Minibinder variants against an actinomycete polyketide cyclase family protein

The binder covers a largely hydrophobic surface of helices, strands and loops, edged with basic residues. This surface belongs to an actinomycete protein of the polyketide cyclase / dehydrase and lipid transport family.

Target sequence: MKTVYLETELPTDADRVWGAVQYAGTFLYLCRGLFGIPALVGRTEPMRVGELGTAWLWGLHLIPLYRHTIHVVEIDEQSRTVRTNECGGVLRTWNHTLHVEPVADGRSRYSDSIDIDAGVLTALAARGAAAIFRYRQRRWHKLVAKQLLPEGPAYMRR

Starting minibinder, 83 residues: NNLIPGLLPGETLEEKRKNDIAFTIYFILLVIDPILMKKAMKRIREEGKGLSEEEIQKRIDKAEAKIIATLRIIFWILVKAAT

All structures, and all verdicts on whether a swap strengthens, weakens or maintains binding, are computed rather than measured. Each candidate is built on and compared with the reference, the best design so far. Swaps are always in the binder.

1. D33F replaces an aspartate in the binder's first helix that only grazes target Y135 and R138. The candidate comes out ahead in the prediction and becomes the reference. The phenylalanine lies against target L34 and Y135, probably supplying nonpolar contact that the short, charged aspartate cannot.

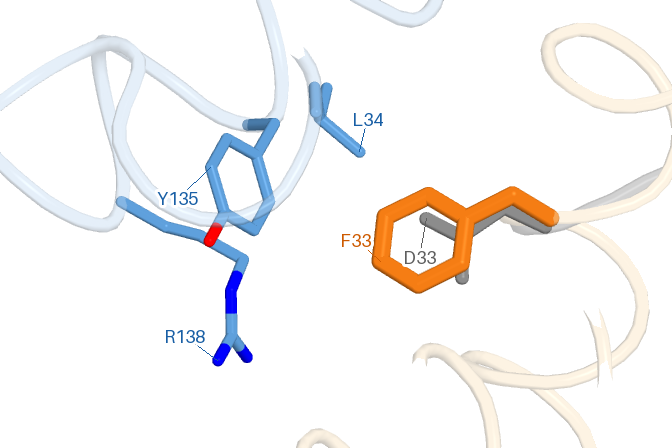
D33F beside target L34, Y135 and R138, with the old side chain gray, the new one orange and target residues blue. Dashes in these pictures mark polar contacts in a single prediction; some don't hold up in repeat predictions, and the text doesn't count them.

2. L8A+I60V+R72K changes a loop leucine and a second-helix isoleucine, neither in steady contact with the target, and a second-helix arginine that rests on target L60 and hydrogen-bonds to its backbone. Predicted binding is about the same, and the reference stays. Lysine still touches L60 but loses the hydrogen bond, which may therefore contribute little.

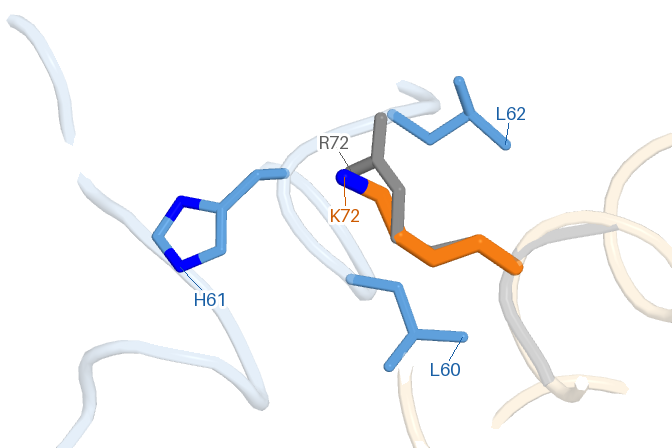
R72K with target L60, H61 and L62.

3. Y26F removes the hydroxyl from a first-helix tyrosine that hydrogen-bonds to the backbone of target L34 and contacts target G59, L60 and L65. The calculation has no clear preference, so the tyrosine stays. Phenylalanine keeps those contacts and adds packing against target L34 and F35, perhaps offsetting the lost hydrogen bond.

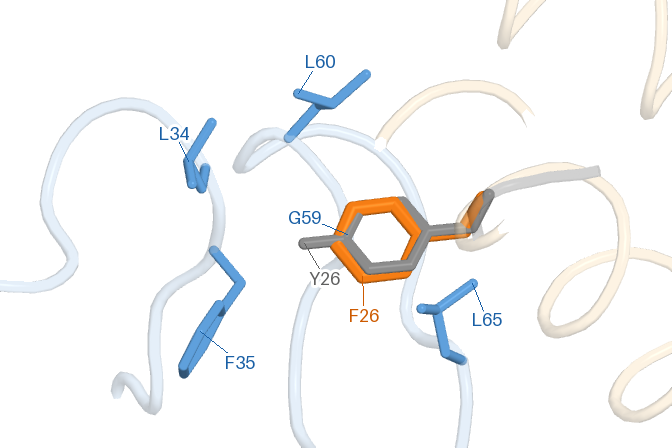
Y26F among target L34, F35, G59, L60 and L65.

4. Y26I+F33Y puts a branched aliphatic residue in place of that tyrosine and adds a hydroxyl to the ring touching target L34 and Y135. The pair is strongly disfavored by the calculation and is dropped. The binder cannot be placed reliably on the target, so there are no contacts to explain the loss.

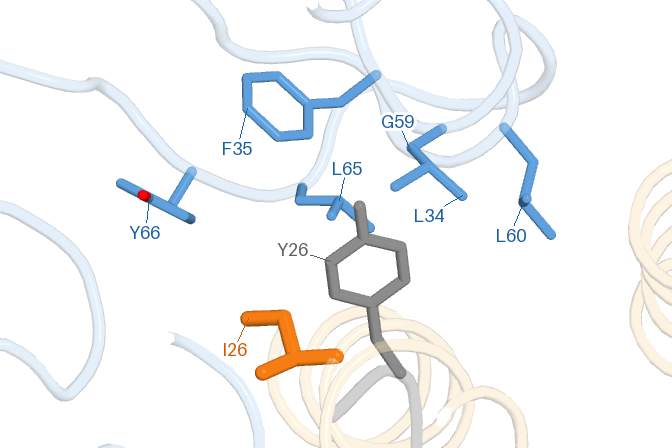
Y26I with target L34, F35, G59, L60, L65 and Y66.

5. F33Y alone alters the ring that meets target L34 and Y135. It is predicted to diminish binding, and phenylalanine stays. Tyrosine retains target Y135 but loses L34, suggesting that a hydroxyl suits this spot poorly. The decline is smaller than in candidate 4, so Y26I probably adds harm there.

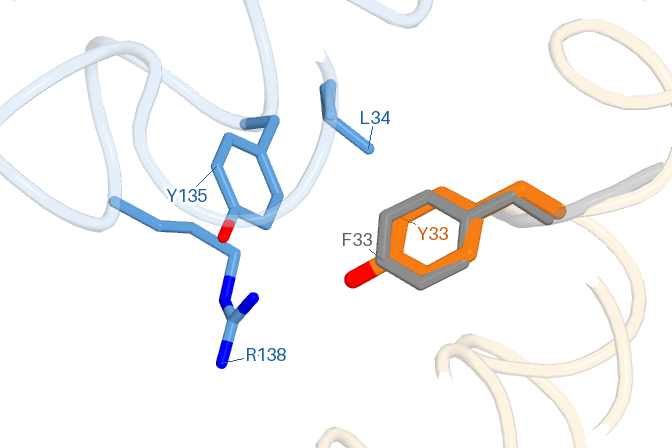
F33Y near target L34, Y135 and R138.

6. D20K+F27R introduces positive charges in the first helix, where the aspartate touches target V90 and the phenylalanine covers target L124, A125 and G128. The modelled interface deteriorates sharply, and neither swap is kept. Lysine hardly reaches V90, and arginine holds only L124. A charge on this nonpolar patch is a plausible cause, though neither swap is tested alone.

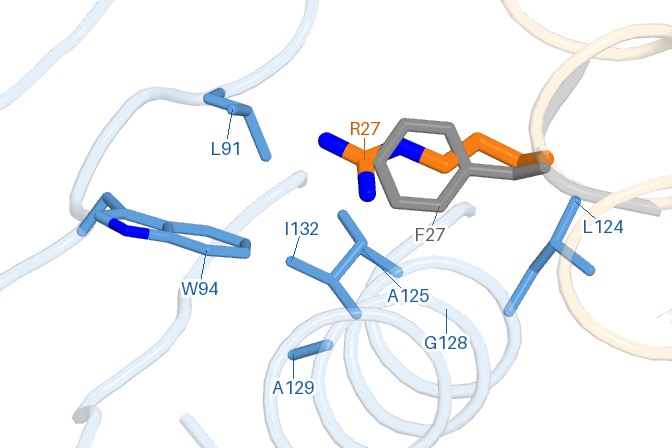
F27R with target L124, A125, G128 and their neighbors.

7. F27Y+W76F changes the ring over target L124, A125 and G128, along with a second-helix tryptophan lying on target L62 and I63. The prediction is level, leaving the reference in place. Tyrosine preserves the contacts at binder position 27, while the smaller ring at 76 touches only target L62. Together the swaps seem tolerated.

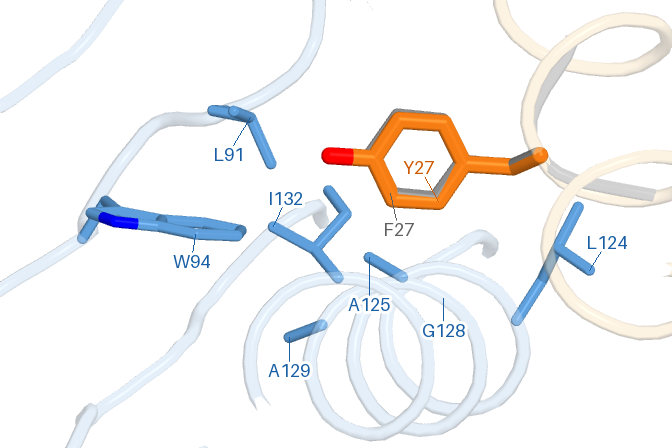
F27Y with target L124, A125, G128 and surrounding residues.

8. I28V shortens a first-helix side chain that leans on target L124. Computed binding hardly moves, and isoleucine is retained. Valine reaches the same leucine, so the extra carbon appears unnecessary.

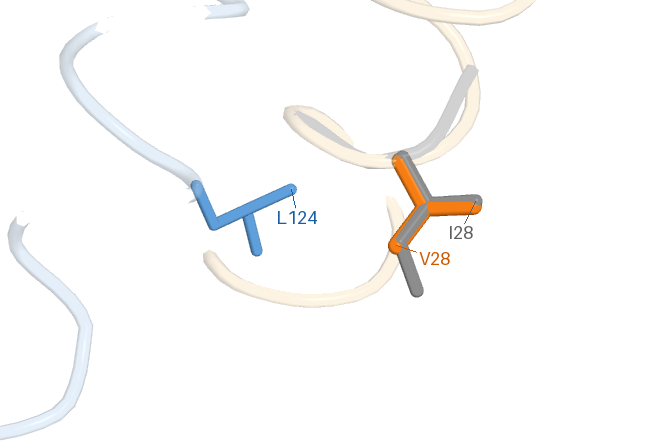
I28V next to target L124.

9. N19V+I68F+W76Y spans both binder helices. The asparagine skims target L65, the isoleucine contacts target G33 and Y135, and the tryptophan meets target L62 and I63. The candidate roughly ties in the prediction and is not carried forward. Valine makes only glancing contacts, and tyrosine keeps just L62. Phenylalanine adds target L34 and L60, but binder L30 and F33 lose target L34, and binder E64 stops packing against target Y135. Gains and losses may cancel.

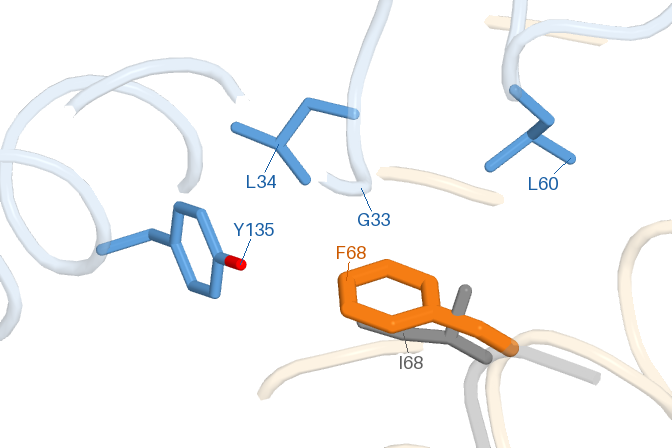
I68F among target G33, L34, L60 and Y135.

10. F27L+W76P replaces two aromatics, the first on target L124, A125 and G128, the second on target L62 and I63. The pair is predicted to stabilize the complex and enters the reference. Leucine gives up G128 and proline gives up I63, while binder L8 gains target R67 and binder R72 gains target L62. Proline often bends a helix and might let the binder settle differently, but the contacts do not establish a cause or say which swap helps.

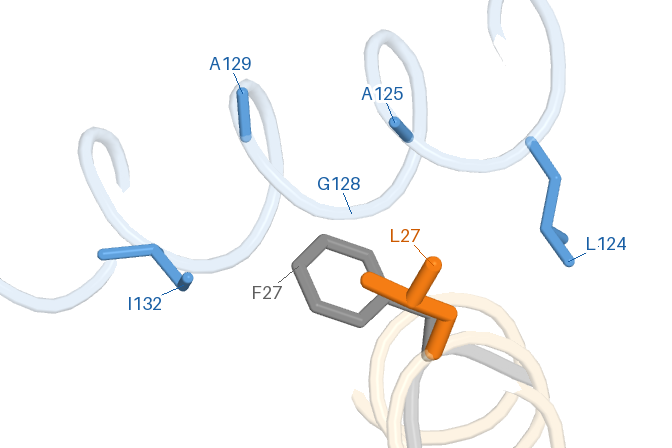
F27L facing target L124, A125, G128, A129 and I132.

11. L30V+V31Y+P34D alters the first helix, where the leucine contacts target L34, G128 and I132, the valine target R127, and the proline target A131. The modelled interface improves, making this the reference. Binder V30 keeps only I132, and Y31 stays on R127. Binder D34 retains A131 and forms a salt bridge with target R134. Elsewhere, binder Y26 gains packing against target L34, and binder K38 meets target R134 despite their like charges. The salt bridge is a reasonable explanation, but its effect is not isolated.

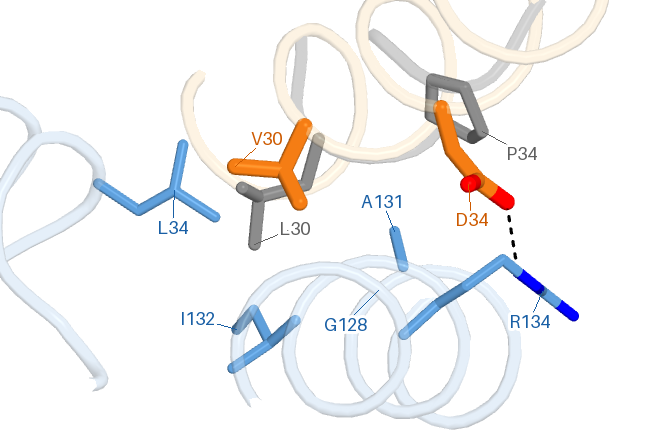
L30V and P34D with target L34, G128, A131, I132 and R134.

12. M37N puts a small polar residue in place of a first-helix methionine that just brushes target R138. Predicted binding is essentially unchanged, and methionine stays. Asparagine is similarly marginal, suggesting that neither contributes much.

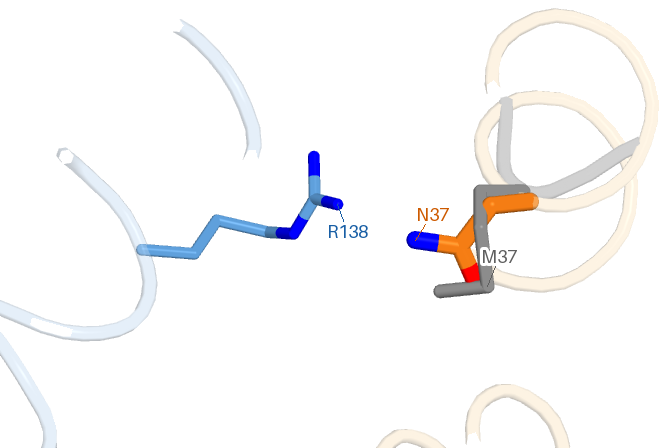
M37N near target R138.

13. L8W+Y26A enlarges the loop residue on target R67 and removes the ring that engages target L34, G59, L60 and L65. The calculation rates it about equal, so the reference stands. Alanine loses the hydrogen bond and scarcely reaches L65, while tryptophan touches target T54 and R67, and binder V30 gains target G128 and A131. These additions may compensate, or the ring may matter less than its contacts suggest.

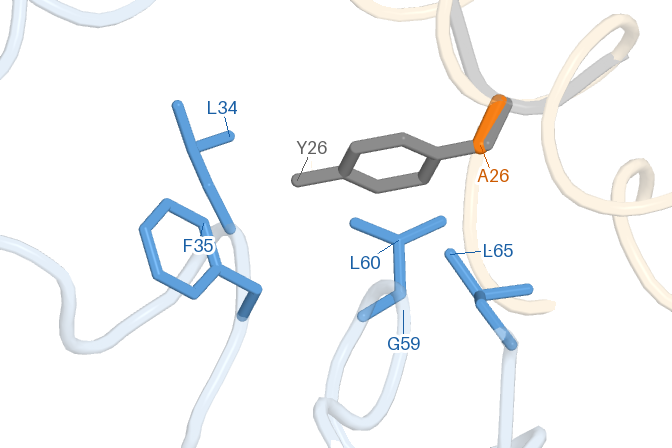
Y26A with target L34, F35, G59, L60 and L65.

14. Y26F returns on the present reference, where the tyrosine contacts target L34, G59, L60 and L65 and still makes its backbone hydrogen bond. Again the prediction shows little difference, and tyrosine is kept. Phenylalanine trades the hydrogen bond for contact with target F35, apparently an even exchange.

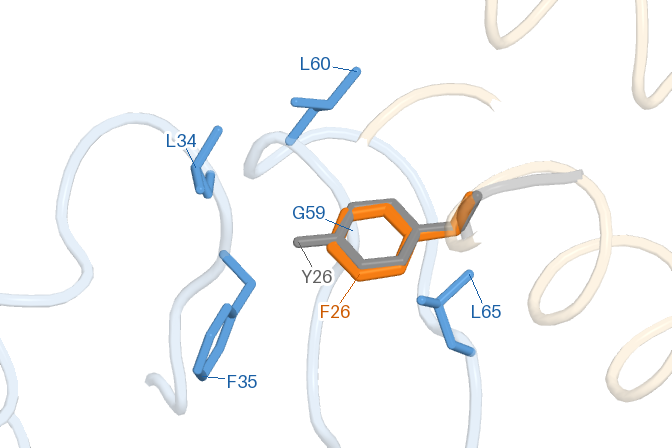
Y26F beside target L34, F35, G59, L60 and L65.

15. L8S+N19H changes residues resting on target R67 and L65, respectively. Modelled binding holds steady, and neither swap is adopted. Serine still meets R67, and histidine adds target W56 to L65. Both positions seem permissive.

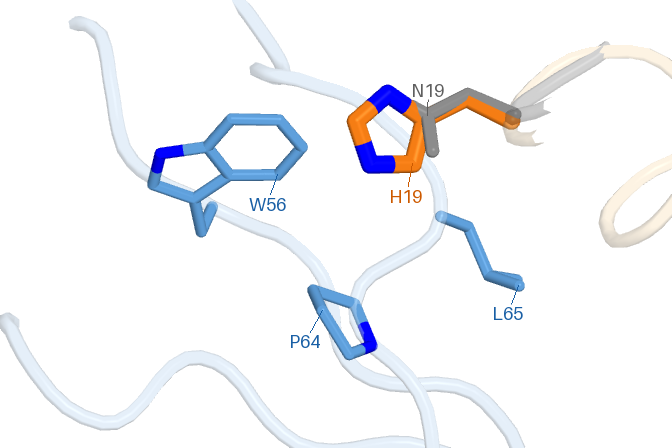
N19H with target W56, P64 and L65.

16. L8Y+F75L+K80R changes the leucine on target R67, a second-helix phenylalanine against target G59, L60, I63 and L65, and a lysine with no lasting target contact. The candidate comes out about even in the prediction, and the reference is unchanged. Tyrosine adds a hydrogen bond to the R67 backbone, leucine keeps only L60 and I63, and arginine remains unengaged. The new bond may balance the reduced packing.

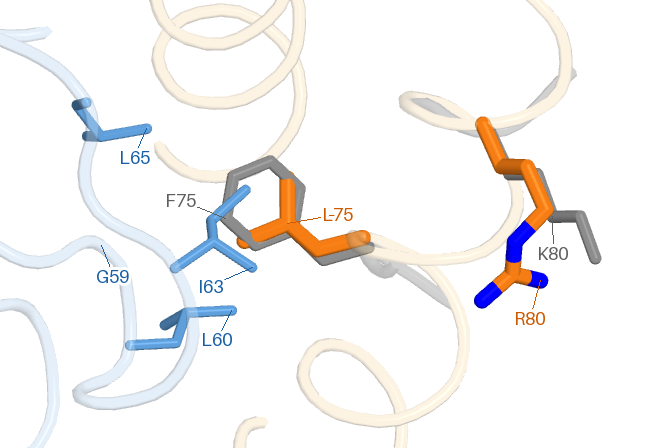
F75L and K80R with target G59, L60, I63 and L65.

The best design overall is candidate 11, which carries F27L+L30V+V31Y+D33F+P34D+W76P. It comes out far ahead of the start in the prediction, and its interface is modelled with confidence.

Final sequence: NNLIPGLLPGETLEEKRKNDIAFTIYLILVYIFDILMKKAMKRIREEGKGLSEEEIQKRIDKAEAKIIATLRIIFPILVKAAT

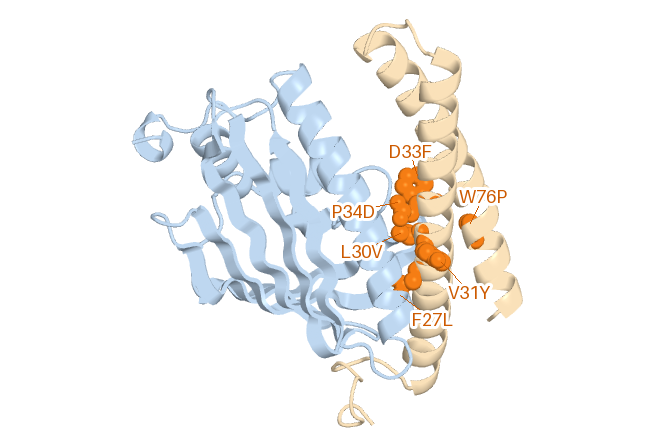
The final complex, with the target pale blue, the binder pale orange and side chains that differ from the start as orange spheres.

The predictions favor a hydrophobic face on the binder's first helix. Binder F23, never varied, sits on target L65, Y66, V90 and L91, while binder positions 27, 28 and 30 cover target L124, A125 and I132 with modest aliphatic side chains. The clearest single preference is phenylalanine at binder position 33, against target L34 and Y135. Binder position 26 accepts tyrosine or phenylalanine, and even alanine alongside L8W. On the second helix, binder I68, F75, P76 and V79 provide nonpolar contact around target G33, L60, L62 and I63.

At the basic edge, the favored design presents acids: binder D34 pairs with target R134, binder E64 with target R138 and K142, and binder D61 with target K142, though none is tested alone. The calculations argue against aspartate or tyrosine at binder position 33, and most strongly against the combinations Y26I+F33Y and D20K+F27R.